# Shaping a nanobody against a Listeria LXG protein

A histidine sits on a mostly helical surface, among small alanines, leucines and polar side chains. With a ring that can both hydrogen-bond and lie against hydrophobic groups, it is the most distinctive residue of our site on an LXG domain-containing protein from Listeria. Every structure and outcome here is a model's prediction, untested by experiment.

The target, possibly one domain of the full protein: MTRIDIAEVNHFLHELKIANQQAKTQITAIHNAITAYLQDDSLSGEAISASKGYYAATYLPLCASIKQALHVSEESLRKYITDFHSQVDSSPSAKIDAEGLYELDQKINRLENKSFRK

The starting nanobody: QVQLQESGGGLVQAGSSLRLACAATGSISSIKLMGWYRQAPGKQRGMVAIITSKGNTIYADSVKGRFTISRDNAKNTVYLQMNSLKPEDTATYYCHAAVELPDDDDDDPFWYWGQGTQVTVSS

Here is the predicted structure of the unmutated complex.
Amino acid sequence: MTRIDIAEVNHFLHELKIANQQAKTQITAIHNAITAYLQDDSLSGEAISASKGYYAATYLPLCASIKQALHVSEESLRKYITDFHSQVDSSPSAKIDAEGLYELDQKINRLENKSFRK
Amino acid sequence: QVQLQESGGGLVQAGSSLRLACAATGSISSIKLMGWYRQAPGKQRGMVAIITSKGNTIYADSVKGRFTISRDNAKNTVYLQMNSLKPEDTATYYCHAAVELPDDDDDDPFWYWGQGTQVTVSS
């Protein structure tokens, strides 16, 4: 029961990270497009300045809040898994298996972040 | 891995000036933009001023002509010079930065907030 439950929770964490990847990519693309617009000197005037102000005031904080919410959901589940290892899994064999699962999960997280970099 | 450290807030009288600073420390490849937002009790967080890596500046209408944002790229530090302060400028001021990390396994740029520094303007 306990070992099967942690393996299922680790699988769910992996699936959650995959499901979140598209949203993170889109939010990052929106933020980067706004940043590029704010840096663009090719247009000027009061209408352009008002537009830049609106995007900076509204959409940059929104992008940051959404990305943070996605991150918090993943870290909450990771904390649960970490707390599980420290509290319930004390057998030498199960401890070795749990450490292996934890290390694999960290590697998957790095690879997922790398694939969304650009 | 990156921290934004704010300083320069305080309690001042209306008409006074303050200068806020925010230093970005840690492993940083580049900073795409830095800026200041503020939040008064019971209000939503609002943009005050932003400066881009090219030096473009954007200000909220309520602070134009009174506040000046500037940047020291060598120190990864942004400054907000606040002149002619009014009681309505009373708020917690938050530093914001969009940061690209070095040699980071192709990680996306990240967005950071400081902890906030209180500015209180009494009449």

Numbering runs sequentially along each chain, with no antibody scheme. At the start, the binder's CDR2 loop gathers around target Q39, its framework meets target A56, A57 and P61, and W111 in CDR3 lies against the histidine, H31. Each variant is built on the current lead, the best design so far. All swaps are in the binder.

## 1. N56L + D104N + F110K

Q: Should I expect N56L + D104N + F110K to leave binding intact, or change it?

A: Change it, for the worse, by the prediction. The starting design remains the lead.

In CDR2, N56 rests against target Q39 and hydrogen-bonds to D41, a bond leucine cannot make. In CDR3, D104 has no lasting contact and F110 only grazes target K67, where a lysine might be repelled. The variant cannot be placed reliably, and no single swap can be blamed.

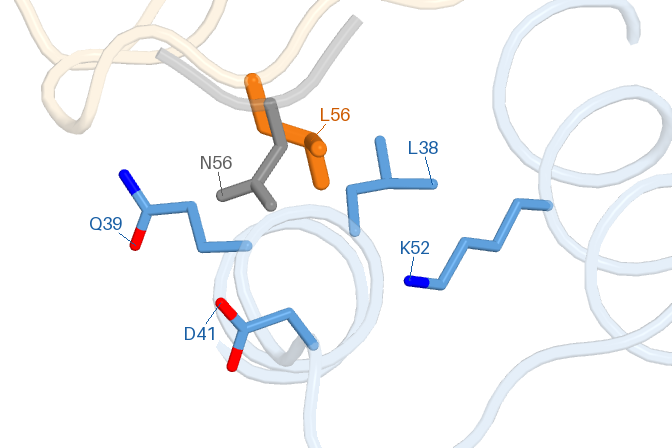
N56L near target L38, Q39, D41 and K52, with the old side chain gray, the new one orange and target residues blue. Dashes in these pictures mark polar contacts in a single prediction; some don't hold up in repeat predictions, and the text doesn't count them.

## 2. W111D

Q: If the W111D variant were built, would it beat the current lead?

A: Most likely yes, by a large predicted margin. It becomes the lead.

This CDR3 tryptophan covers target I27, T28, H31, C63, A64 and K67, while aspartate just brushes A64. The binder shifts: N56 trades its bond to target D41 for one to the Q39 backbone, and neighboring F110 now covers much of the vacated patch. Perhaps the bulky ring was holding the binder in a poorer position.

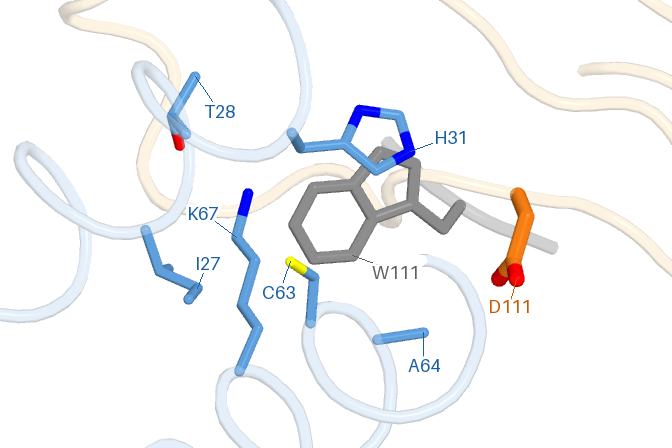
W111D beside target I27, T28, H31, C63, A64 and K67.

## 3. L101F

Q: Suppose I introduce L101F. What happens to binding?

A: Predicted binding stays about put, so the lead is unchanged.

L101 in CDR3 hydrogen-bonds to target N32 through its backbone. Phenylalanine finds no lasting contact, although binder E100 moves against N32. The extra hydrophobic surface seems to have no partner.

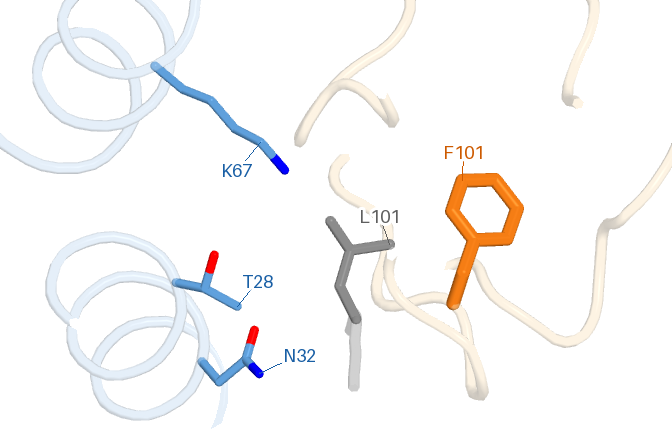
L101F with target T28, N32 and K67.

## 4. I58V + V99T + F110Y

Q: Should I expect I58V + V99T + F110Y to preserve binding, or alter it?

A: Alter it, for the worse, in the model. The lead stays.

In CDR3, T99 gains a backbone hydrogen bond to target H31, which valine only grazed, and Y110 keeps phenylalanine's contacts while adding bonds to T28. In CDR2, shortening I58 to valine keeps target K52 but loses L38. That lost hydrophobic contact may outweigh the new bonds, though the swaps are not separated.

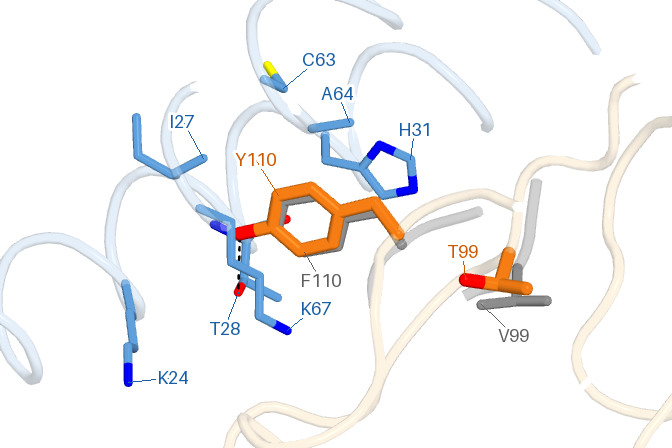
F110Y and V99T near target I27, T28, H31, C63 and K67.

## 5. T57E + A98W + P109L

Q: Would a T57E + A98W + P109L variant outdo the current lead?

A: Most likely, yes. Predicted binding improves, and all three swaps carry forward.

Position 57 in CDR2 stays clear of the target. In CDR3, A98 only skims target H31 and T35, whereas tryptophan spreads across H31, C63, A64 and K67. L109 leans on H31 and bonds to K67 through its backbone, where proline had no lasting contact. The binder shifts, and its framework K64 bonds to target S49. Better coverage around the histidine plausibly helps, but the credit is shared.

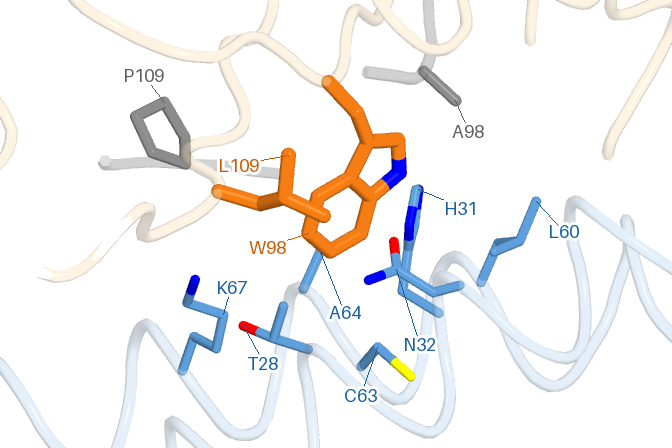
A98W and P109L around target H31, C63, A64 and K67.

## 6. K32D

Q: Say I make K32D. What happens to binding?

A: Binding is predicted to decrease, and the swap is dropped.

K32 in CDR1 lightly touches target H31. Aspartate hydrogen-bonds to it, but binder S53 loses its bond to target Q39. The shorter, oppositely charged side chain may gain its bond at CDR2's expense.

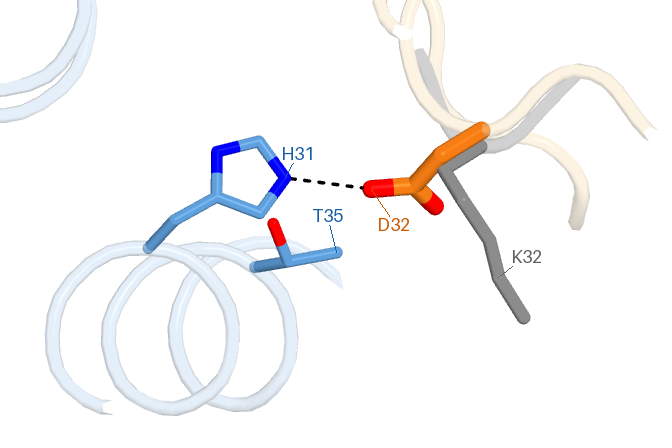
K32D beside target H31 and T35.

## 7. H96W

Q: Should I expect H96W to leave binding as it is, or change it?

A: Change it, for the worse, the model says. The lead holds.

At the base of CDR3, H96 just reaches target A64. Tryptophan presses against target H31 and L60, while binder L33 loses H31 and W98 loses C63. Another large ring may simply displace neighbors that already fit.

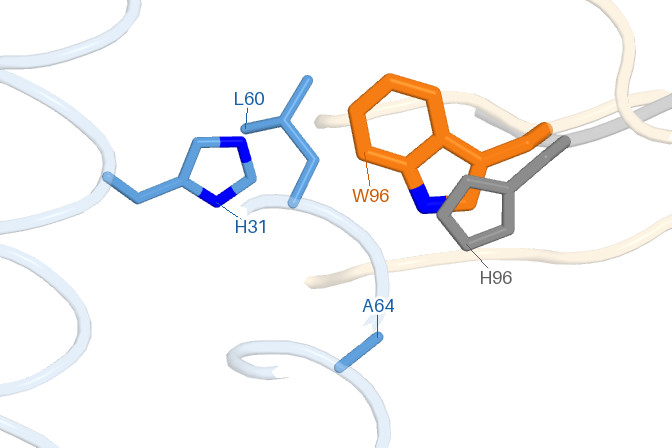
H96W among target H31, L60 and A64.

## 8. L109D

Q: Assuming the L109D variant were built, would it beat the current lead?

A: Probably not; they are predicted to be about even. L109 stays.

Aspartate exchanges this CDR3 leucine's contact with target H31 for a hydrogen bond to T28 and a salt bridge with K67. The binder shifts, and W98 leaves target C63 and A64. The polar gains seem to offset the lost packing.

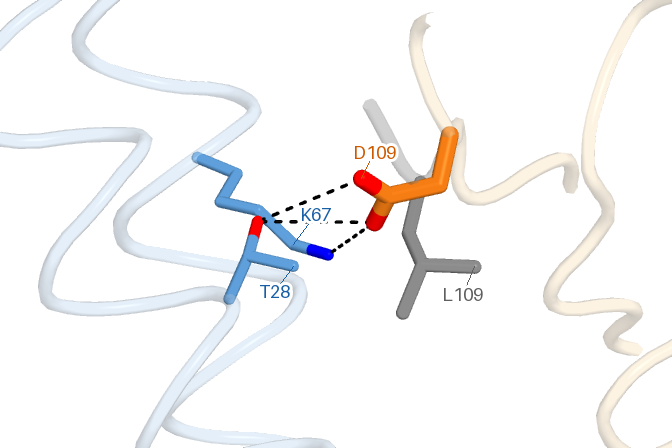
L109D with target T28 and K67, the old binder laid onto the new pose.

## 9. L33W

Q: If I introduce L33W, what happens to binding?

A: Computed binding decreases, so leucine is kept.

L33 in CDR1 nestles against target H31 and L60. Tryptophan retains L60 and hydrogen-bonds to H31, and binder Y37 gains a bond to the target's A56 backbone. These contacts don't explain the decline.

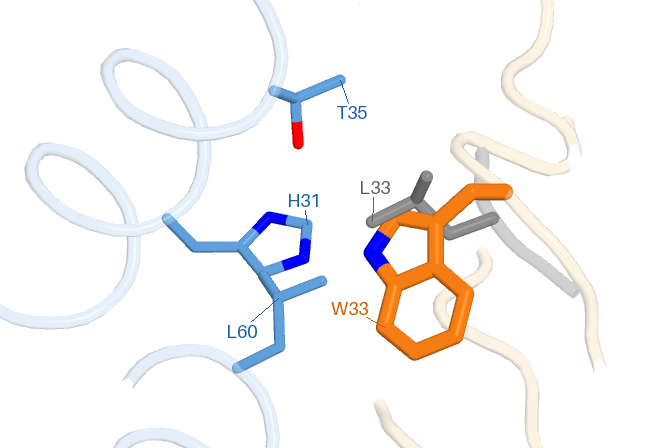
L33W near target H31, T35 and L60.

## 10. E100R

Q: Should I expect E100R to leave binding intact, or change it?

A: Change it, for the better, by the prediction. This is the new lead.

E100 in CDR3 has no lasting target contact, and arginine merely grazes N32. The larger change is at binder K32, which now hydrogen-bonds to target H31 and N32, while L33 leaves H31. The benefit may be indirect: removing a nearby negative charge could free the lysine to face the target.

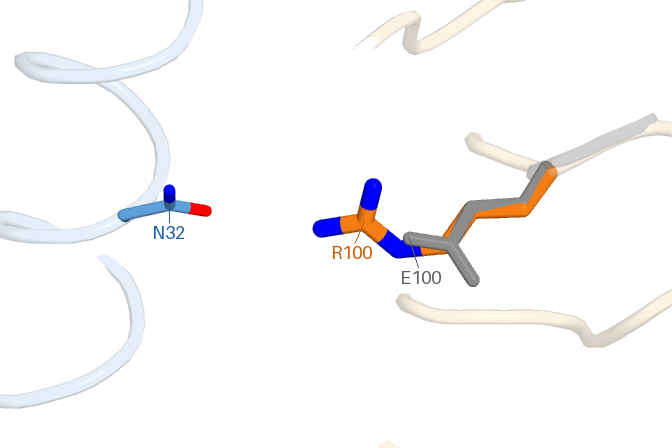
E100R beside target N32.

## 11. S29F

Q: Would the S29F variant, once built, beat the current lead?

A: Probably not; the model has them roughly level, and the lead stays.

Neither serine nor phenylalanine at this CDR1 position keeps any contact with the target, so the ring apparently has nothing to bury.

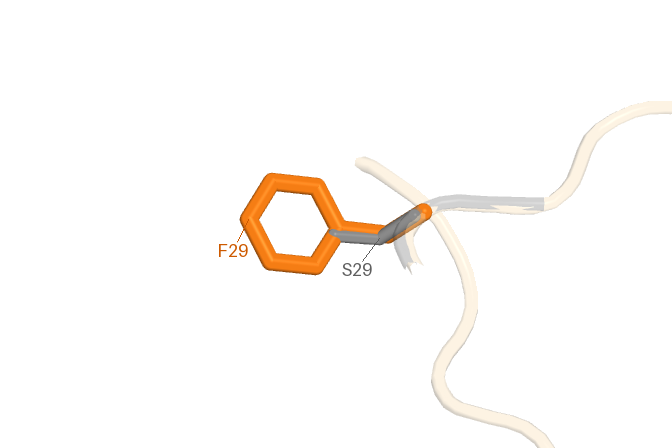
S29F, with no target residue close enough to draw.

## 12. E57T + W98L + L109P

Q: Suppose I introduce E57T + W98L + L109P. What happens to binding?

A: Predicted binding drops sharply. None of the swaps is kept.

Position 57 still makes no contact. W98 bonds to target H31 and covers C63, A64 and K67, but leucine only skims H31 and T35. P109 keeps the backbone bond to K67 and loses H31, as does binder K32. Uncovering the histidine patch is the likely cost, though the swaps act together.

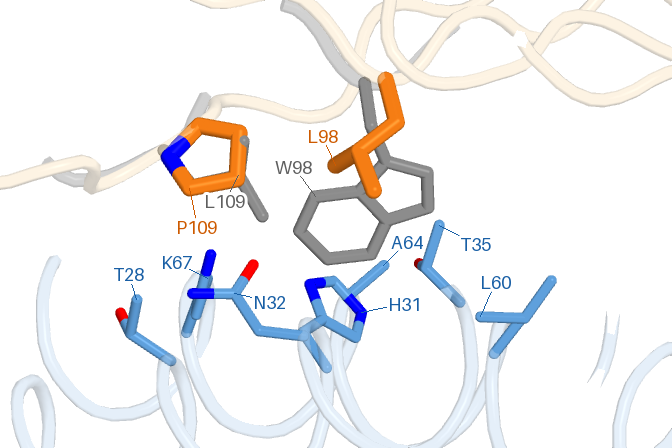
W98L and L109P around target H31, T35, A64 and K67.

## 13. N56R + W98D + D107N

Q: Should I expect N56R + W98D + D107N to preserve binding, or alter it?

A: Alter it, much for the worse, in the model. The lead is retained.

Arginine replaces the compact N56, which touches target L38 and Q39 and again bonds to D41. Aspartate puts a charge where W98 covered a partly hydrophobic patch. D107 in CDR3 only brushed target T28. No reliable placement emerges, possibly because both loops are disturbed at once.

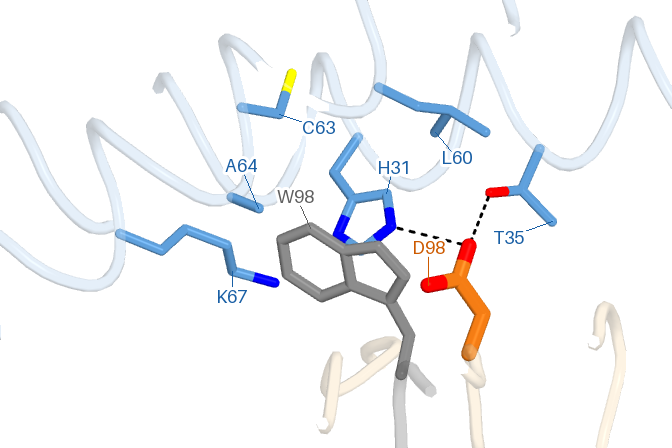
W98D facing target H31, C63, A64 and K67.

## 14. I58L

Q: Assuming the I58L variant were built, would it beat the current lead?

A: Probably not; it is predicted to fall far short. I58 stays.

This CDR2 isoleucine fits against target L38 and K52. Leucine is the same size but branches farther from the backbone, and the model can no longer place the binder with confidence. Shape seems to matter here as well as hydrophobicity.

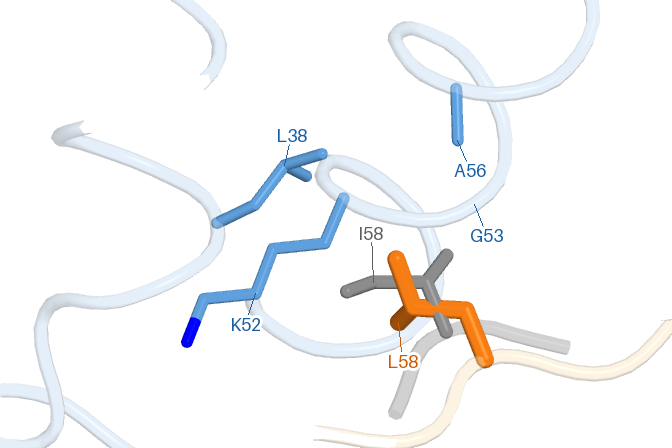
I58L near target L38, K52, G53 and A56.

## 15. W98A

Q: Say I make W98A. What happens to binding?

A: Expected binding decreases steeply, so tryptophan remains.

Alanine leaves only a faint touch on target H31, giving up the hydrogen bond and the contacts with C63, A64 and K67. Binder K32 also loses its bonds to target H31 and N32. This lone swap isolates W98, whose ring appears to anchor CDR3.

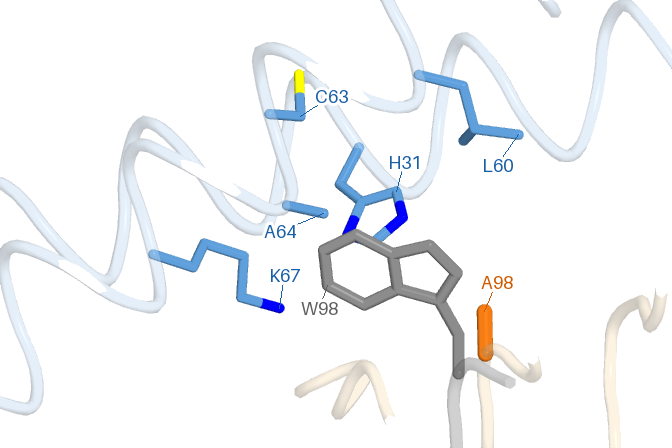
W98A beside target H31, L60, C63, A64 and K67.

## 16. I58A

Q: Should I expect I58A to leave binding intact, or change it?

A: Change it, greatly for the worse, by the prediction. The lead stands.

Alanine is presumably too short to reach target L38 and K52 as isoleucine does, and the variant has no dependable placement. With the leucine and valine results, this suggests that position 58 needs both isoleucine's length and its branching.

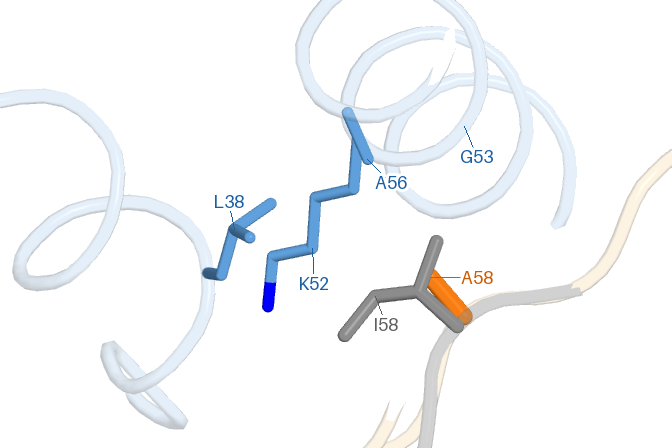
I58A near target L38, K52, G53 and A56, the variant laid onto the earlier design's pose.

## 17. L33Q + S53K + D111E

Q: Would an L33Q + S53K + D111E variant outdo the current lead?

A: Probably not; its predicted binding is far weaker, and it is set aside.

Glutamine makes L33's contact with target L60 polar, lysine removes the CDR2 serine that bonds to Q39, and glutamate lengthens D111, which sits against A64. Any of these could spoil the fit, and without a trustworthy pose they cannot be told apart.

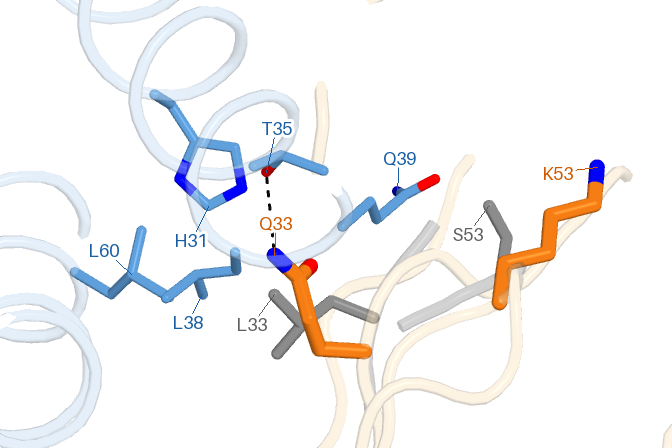
L33Q and S53K near target H31, L38, Q39 and L60.

## 18. P102I

Q: If I introduce P102I, what happens to binding?

A: Predicted binding stays about put, and proline is kept.

Neither side chain at this CDR3 position holds on to the target. Binder N56 slips off target L38, apparently at little cost.

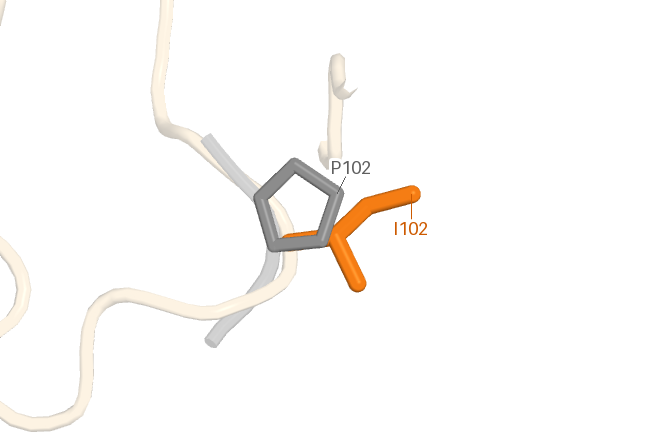
P102I, with no target residue near enough to draw.

## What this target wants

The best design is variant 10, carrying T57E + A98W + E100R + P109L + W111D. It is predicted to bind far better than the start, with a moderately confident interface.

Its sequence: QVQLQESGGGLVQAGSSLRLACAATGSISSIKLMGWYRQAPGKQRGMVAIITSKGNEIYADSVKGRFTISRDNAKNTVYLQMNSLKPEDTATYYCHAWVRLPDDDDDDLFDYWGQGTQVTVSS

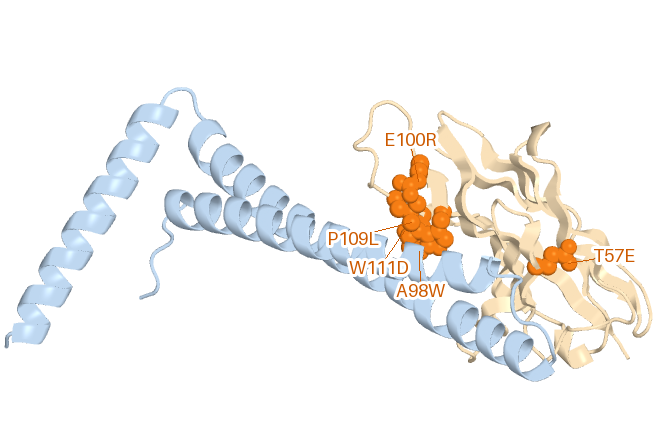
The final complex, target pale blue and binder pale orange, with side chains that differ from the start as orange spheres.

The predictions favor a large aromatic at binder position 98, covering target H31, C63, A64 and K67 and bonding to the histidine. Around it they favor lysine at 32 for target H31 and N32, leucine at 33 for L60, arginine over glutamate at 100, and aspartate over tryptophan at 111. Position 109 accepts leucine or aspartate.

At the other end, they favor isoleucine at 58 against target L38 and K52. The small polar T52, S53 and N56 supply hydrogen bonds to target Q39 and D41, though none was swapped alone. Framework Y37 and M47 cover target P61, A56 and A57.

The predictions argue against shrinking 98, reshaping 58, making 32 acidic, or adding tryptophan at 33 or 96. Hydrophobic swaps at 29, 101 and 102 bring no computed gain, and a new hydrogen bond alone does not reliably signal a better design.